# Side-chain preferences of a nanobody modelled against an MmcQ/YjbR family protein

The target was a bacterial protein of the MmcQ/YjbR family of DNA-binding proteins. The site addressed by the nanobody (VHH) spanned strands and loops, where several lysines accompanied a group of aromatic and aliphatic side chains.

Target sequence: MNLEKIREYCLAKKGVEESFPFDETTLVFKVMGKIFALIDIEERRSINLKCEPELALELRARYPDMVLPGWHMNKKHWNRYTL

Starting nanobody sequence: EVQLVESGGGLVQAGDSLRLSCTASGRLSKYSSLAWFRQAPGKEREFVSVISWLAGNTDYADSVRGRFSISADSAKNTVYLQMNSLKPEDTAVYYCAVSDEYYDDSDVEPSDMDHWGQGTQVTVSS

All structures and binding outcomes were computed, with a model's scoring of the interface standing in for measurement. Residues are numbered sequentially along each chain, without an antibody numbering scheme.

In the starting complex, the binder's CDR3 loop lay along the target from His72 to Trp78, and its acidic residues paired with target Lys50, Lys75 and Lys76. CDR1 met target Phe22, Asp23 and His72, while CDR2 reached target Phe22 and Lys34. Each variant introduced one substitution into the best design so far and was compared with it.

## 1. p.Glu101Arg

The predicted effect of p.Glu101Arg in CDR3 was strongly negative. The glutamate had rested against target His72 and Met73 and formed a salt bridge with target Lys75. The arginine variant could not be placed reliably, so repulsion from that lysine was only a plausible inference. The starting design was retained.

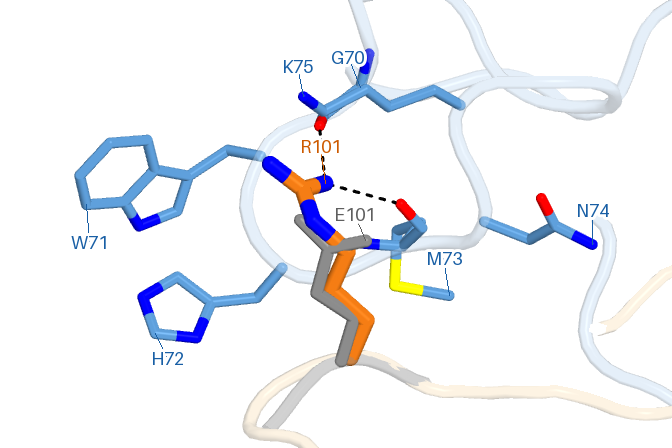
The p.Glu101Arg substitution, with the old side chain in gray, the new one in orange and target residues Gly70 to Lys75 in blue. Here and below, any dashes link polar atoms that lie close in one sampled model; the text counts only contacts that most of the models share.

## 2. p.Tyr103Asn

With p.Tyr103Asn, also in CDR3, the nanobody was far less likely to bind, by the model. The tyrosine had lain against target Asn74, and the variant yielded no dependable binding geometry. Loss of the broad ring may have mattered in this background, and the substitution was discarded.

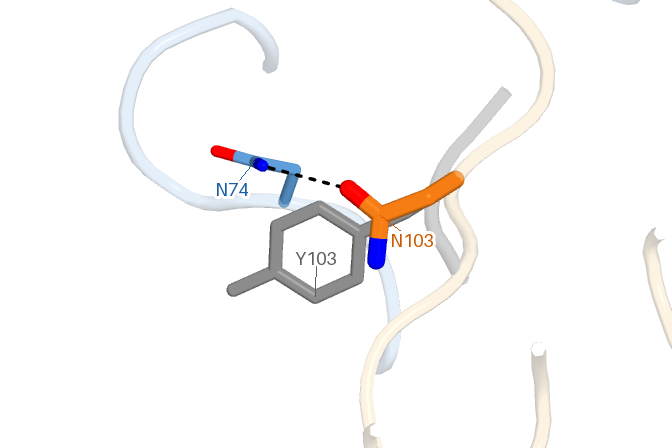
Binder p.Tyr103Asn beside target Asn74.

## 3. p.Tyr102Phe

The CDR3 variant p.Tyr102Phe was far inferior by the score and was dropped. Tyr102 had sat among target Phe22, Ile35, Met73 and Trp78, with its backbone hydrogen-bonded to those of target His72 and Asn74. Phenylalanine lacks only the hydroxyl, and without a trustworthy model of the complex the size of the loss remained unexplained.

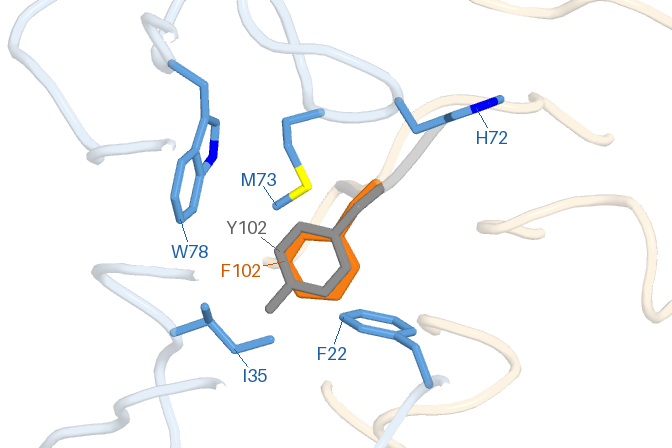
Binder p.Tyr102Phe among target Phe22, Ile35, His72, Met73 and Trp78.

## 4. p.Tyr103Arg

Introducing p.Tyr103Arg had a large negative predicted effect, leaving the starting design in place. The tyrosine's contact with target Asn74 gave way to an uncertain arrangement. An added positive charge may have been poorly suited to a target loop that also carried Lys75 and Lys76.

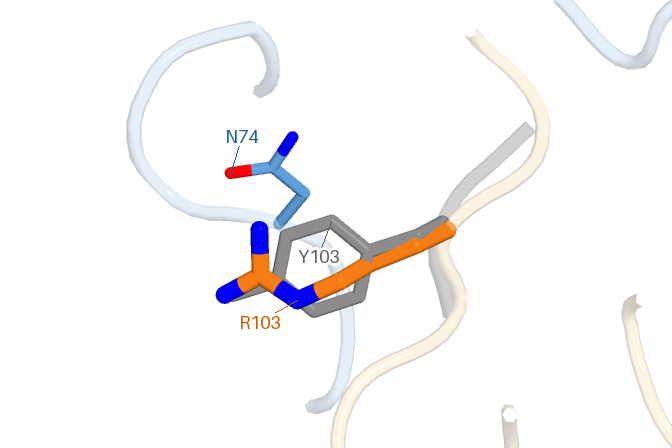
Binder p.Tyr103Arg next to target Asn74.

## 5. p.Tyr31Trp

In CDR1, p.Tyr31Trp made the nanobody more likely to bind, by the model. Tryptophan preserved the tyrosine's contacts with target Phe22 and His72 and also reached target Thr26. The larger indole ring probably covered this partly aromatic surface more fully. This variant became the best design so far.

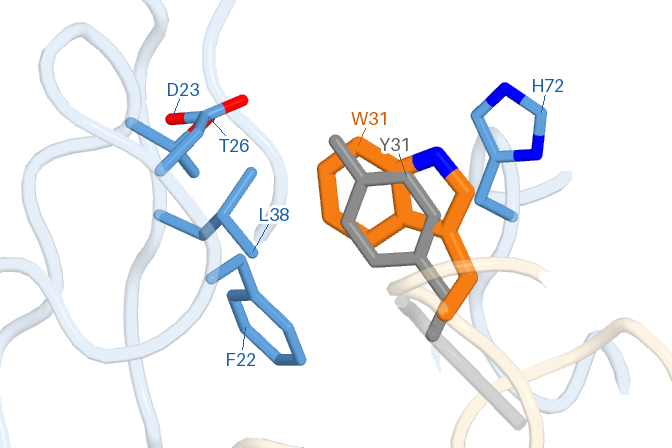
Binder p.Tyr31Trp with target Phe22, Asp23, Thr26, Leu38 and His72.

## 6. p.Ala55Leu

The predicted effect of p.Ala55Leu in CDR2 was essentially neutral. Leucine touched target Pro21 and Phe22, as alanine had. Elsewhere, gains such as binder Trp31 meeting target Trp71 accompanied losses such as binder Tyr102 parting from target Trp78. The extra bulk appeared merely to redistribute contacts, and Ala55 was kept.

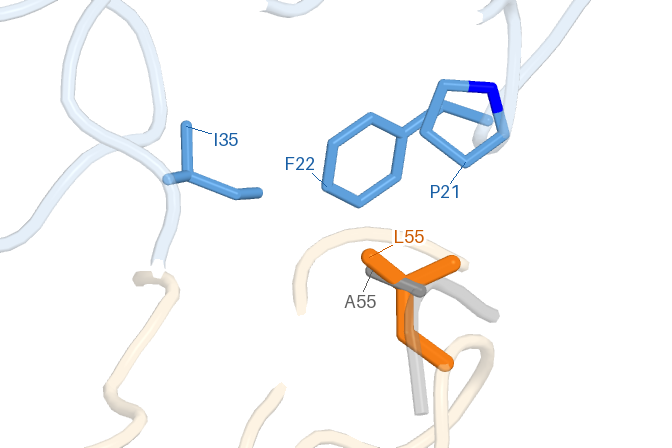
Binder p.Ala55Leu near target Pro21, Phe22 and Ile35.

## 7. p.Glu101Arg

Repeated in the design carrying Trp31, p.Glu101Arg was inferior by the score. Arginine stayed against target His72 and Met73 and hydrogen-bonded to the backbone of target Gly70 and Met73. However, the salt bridge to target Lys75 disappeared, as did one between binder Asp105 and target Lys34. Both tests suggested that an acid suited this position better than a base, and glutamate remained.

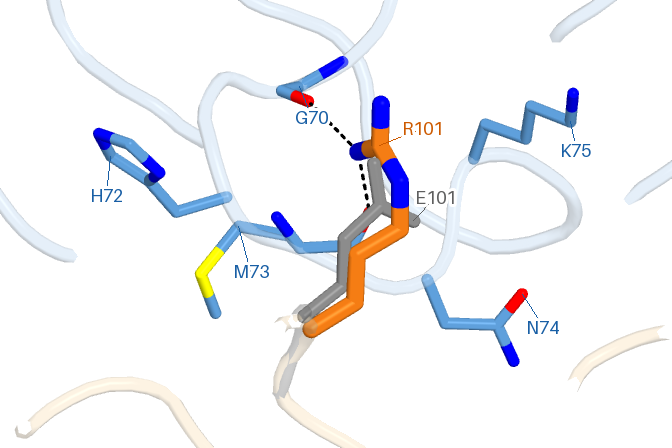
Binder p.Glu101Arg alongside target Gly70 and His72 to Lys75.

## 8. p.Tyr103Asn

When p.Tyr103Asn was tested again with Trp31 present, the variant was about equal by the score and was not adopted. Asparagine maintained the contact with target Asn74 and added a hydrogen bond to it, while binder Glu101 gained packing against target Asn74 and Lys75. The contrast with variant 2 suggested that the need for the ring depended on the rest of the interface.

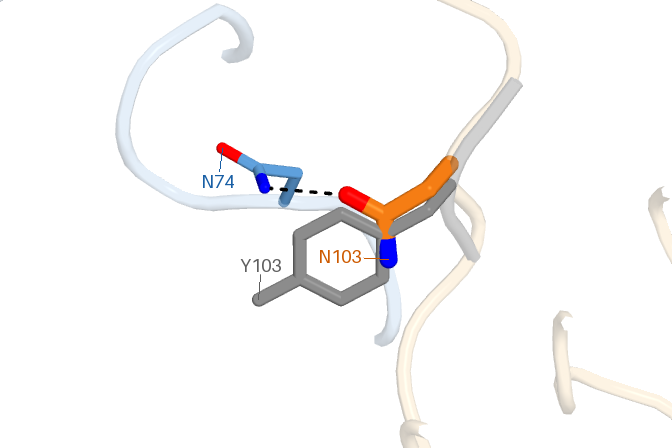
Target Asn74 with the binder substitution p.Tyr103Asn.

## 9. p.Leu54Arg

The CDR2 substitution p.Leu54Arg left the nanobody about as likely to bind, by the model. Leucine had only grazed target Pro21 and Phe22, whereas arginine lay against Phe22. That gain may have been offset by the loss of contacts between binder Tyr102 and target Trp78 and between binder Asp105 and target Lys34. Leucine was retained.

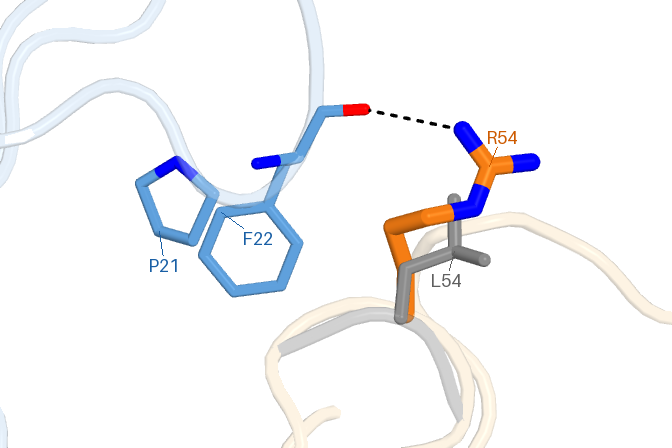
Binder p.Leu54Arg beside target Pro21 and Phe22.

## 10. p.Lys30Trp

For p.Lys30Trp in CDR1, the predicted effect was negative. The binder's lysine had formed a salt bridge with target Asp23. Tryptophan gave this up and settled against target Phe22 and Thr26, both of which binder Trp31 ceased to touch. The bridge from binder Asp59 to target Lys34 was also lost. The adjacent indoles apparently competed for one surface, and the lysine was kept.

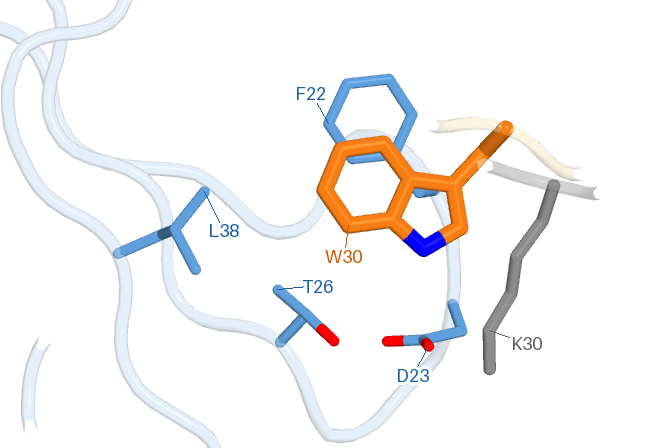
Binder p.Lys30Trp with target Phe22, Asp23, Thr26 and Leu38.

## 11. p.Asp105Ser

By the score, p.Asp105Ser in CDR3 was comparable to the best design so far. Aspartate had formed salt bridges with target Lys34 and Lys50, while serine made only glancing contact with target Asn74 and His77. Binder Asp59 and Asp104 may have satisfied those lysines sufficiently. The substitution was not carried forward.

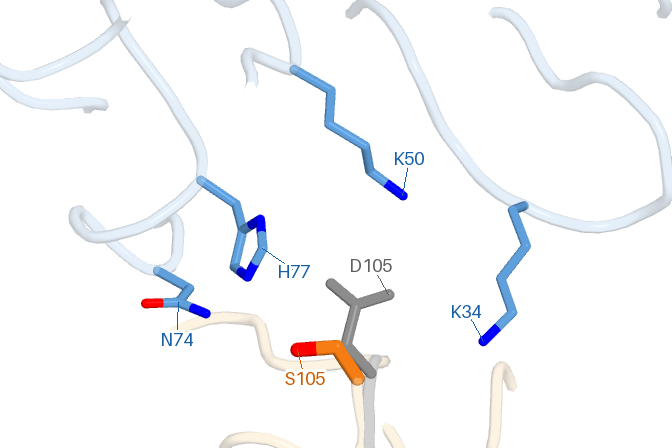
Binder p.Asp105Ser among target Lys34, Lys50, Asn74 and His77.

## 12. p.Tyr102Val

The variant p.Tyr102Val showed little predicted change and was set aside. Valine kept the contacts with target Phe22 and Met73 and the backbone pairing with target His72 and Asn74, but did not reach target Ile35 or Trp78. New contacts elsewhere, including binder Asn57 against target Ile35 and a backbone hydrogen bond from binder Thr58 to target Lys34, possibly compensated.

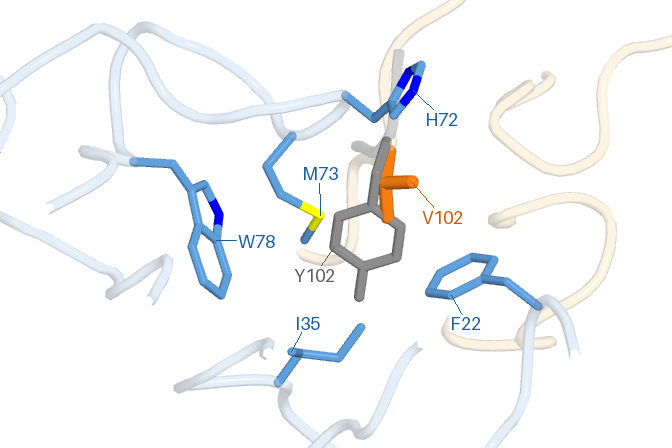
Binder p.Tyr102Val with target Phe22, Ile35, His72, Met73 and Trp78.

## 13. p.Asn57Gly

In CDR2, p.Asn57Gly proved superior by the score. Asparagine had hydrogen-bonded to target Lys30 and the backbone of target Gly33, whereas glycine scarcely reached Gly33. Meanwhile, binder Tyr102 lost its contact with target Phe22 and gained a hydrogen bond to the backbone of target Ile35. Glycine's small size and flexibility may have let the loops settle more favorably. The best design so far now carried Trp31 and Gly57.

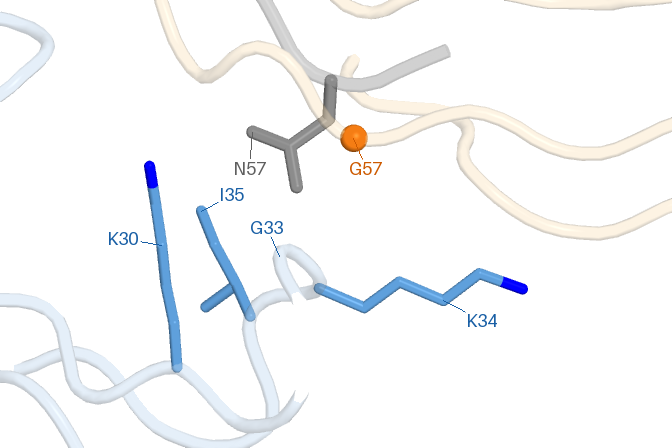
Binder p.Asn57Gly near target Lys30, Gly33, Lys34 and Ile35.

## 14. p.Leu54Ile

After p.Leu54Ile, the model judged the nanobody much less likely to bind. Leucine had been only marginally in contact with target Pro21 and Phe22, and no reliable complex emerged with isoleucine. The contacts did not explain so large a loss at a position that had earlier tolerated arginine. The variant was discarded.

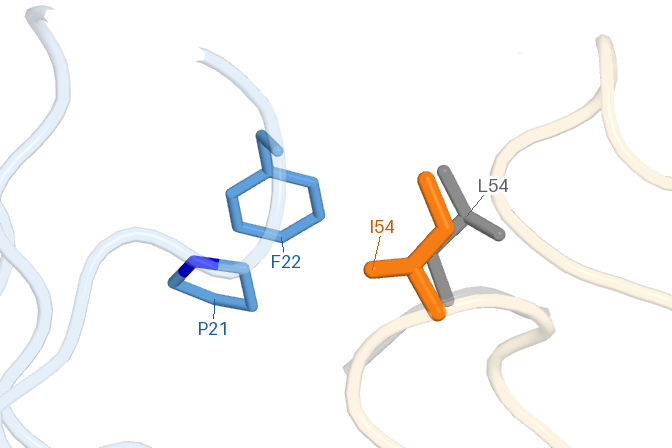
Binder p.Leu54Ile next to target Pro21 and Phe22.

## 15. p.Tyr102Phe

In the design carrying Trp31 and Gly57, p.Tyr102Phe had a negative predicted effect. Phenylalanine retained the backbone pairing and the contacts with target Ile35, Met73 and Trp78, and added target Phe22, but could not hydrogen-bond to the Ile35 backbone. A ring here seemed to benefit from its hydroxyl, although the valine result showed that the hydroxyl was not always required. Tyrosine stayed.

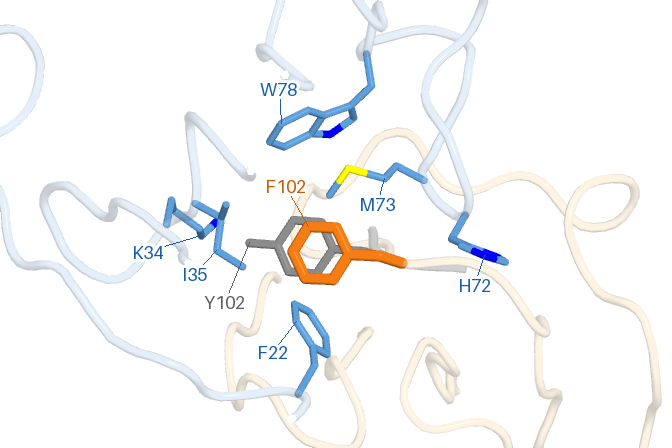
Binder p.Tyr102Phe amid target Phe22, Lys34, Ile35, His72, Met73 and Trp78.

## 16. p.Tyr102Arg

The p.Tyr102Arg variant was greatly inferior by the score and was rejected. Arginine preserved the backbone pairing and touched target Phe22, Ile35 and Met73, but lost the contact with target Trp78 and the hydrogen bond to Ile35. Because valine had been tolerated without either, the likelier cause was a positive charge in a largely nonpolar patch near target Lys34.

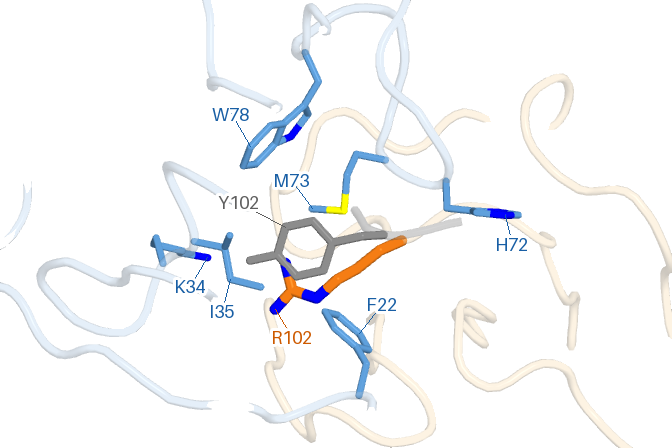
Binder p.Tyr102Arg among target Phe22, Lys34, Ile35, His72, Met73 and Trp78.

## 17. p.Tyr103Ser

With p.Tyr103Ser, binding became far less likely, by the model. Serine hardly reached target Asn74, against which tyrosine had rested. It was perhaps too short to hold a contact that asparagine had maintained in variant 8, though the backgrounds differed. Tyr103 was retained.

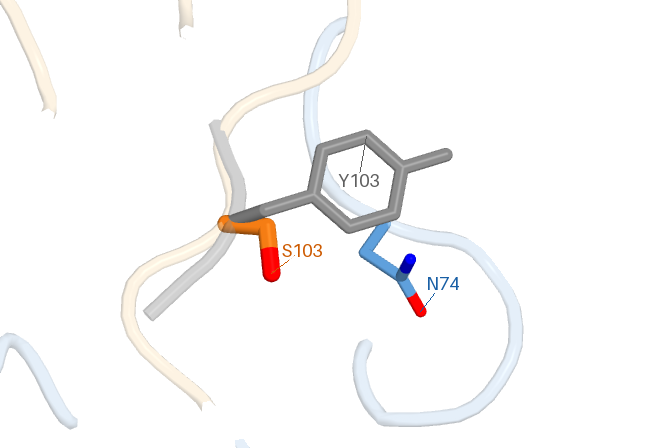
Binder p.Tyr103Ser beside target Asn74.

## 18. p.Asp112Gln

The predicted effect of p.Asp112Gln in CDR3 was positive, and the substitution was kept. Aspartate had formed a salt bridge with target Lys76, whereas glutamine hydrogen-bonded to target Asn74. The longer, neutral amide may have gained a polar partner at a lower cost in lost hydration than the carboxylate paid.

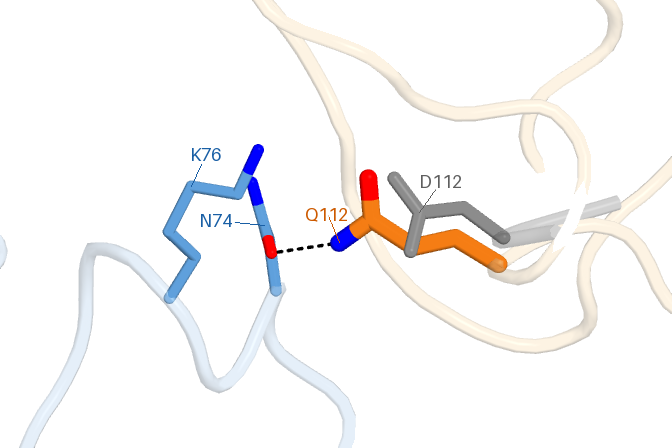
Binder p.Asp112Gln with target Asn74 and Lys76.

## The resulting design and the preferences of the site

The best design overall was p.Tyr31Trp + p.Asn57Gly + p.Asp112Gln. It was far superior to the starting nanobody by the score, and its interface was predicted with confidence.

Final nanobody sequence: EVQLVESGGGLVQAGDSLRLSCTASGRLSKWSSLAWFRQAPGKEREFVSVISWLAGGTDYADSVRGRFSISADSAKNTVYLQMNSLKPEDTAVYYCAVSDEYYDDSDVEPSQMDHWGQGTQVTVSS

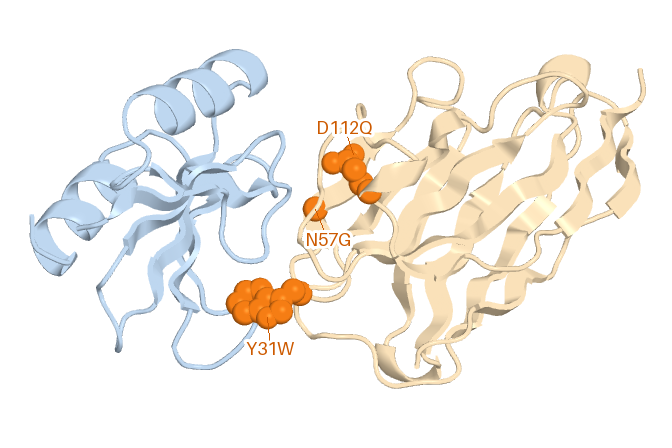
The whole final complex, with the target in pale blue, the binder in pale orange and the side chains that differ from the start as orange spheres.

The predictions favored an interface built around binder positions 101 to 103. Glutamate suited position 101, opposite target Lys75. Tyrosine at 102 combined backbone pairing, nonpolar packing and a hydrogen bond to target Ile35, although valine was tolerated in one background. Position 103 favored a side chain able to rest against target Asn74, with tyrosine more dependable than asparagine.

Around this core, the model preferred tryptophan at binder position 31, against target Phe22, Thr26 and His72, and lysine at 30, opposite target Asp23. It also favored glycine at 57 and a neutral amide at 112, even though each gave up a polar interaction. Extra bulk at 55 and removal of the acid at 105 made little difference. The predictions weighed against arginine anywhere from 101 to 103, phenylalanine at 102, serine at 103, isoleucine at 54 and a second tryptophan at 30.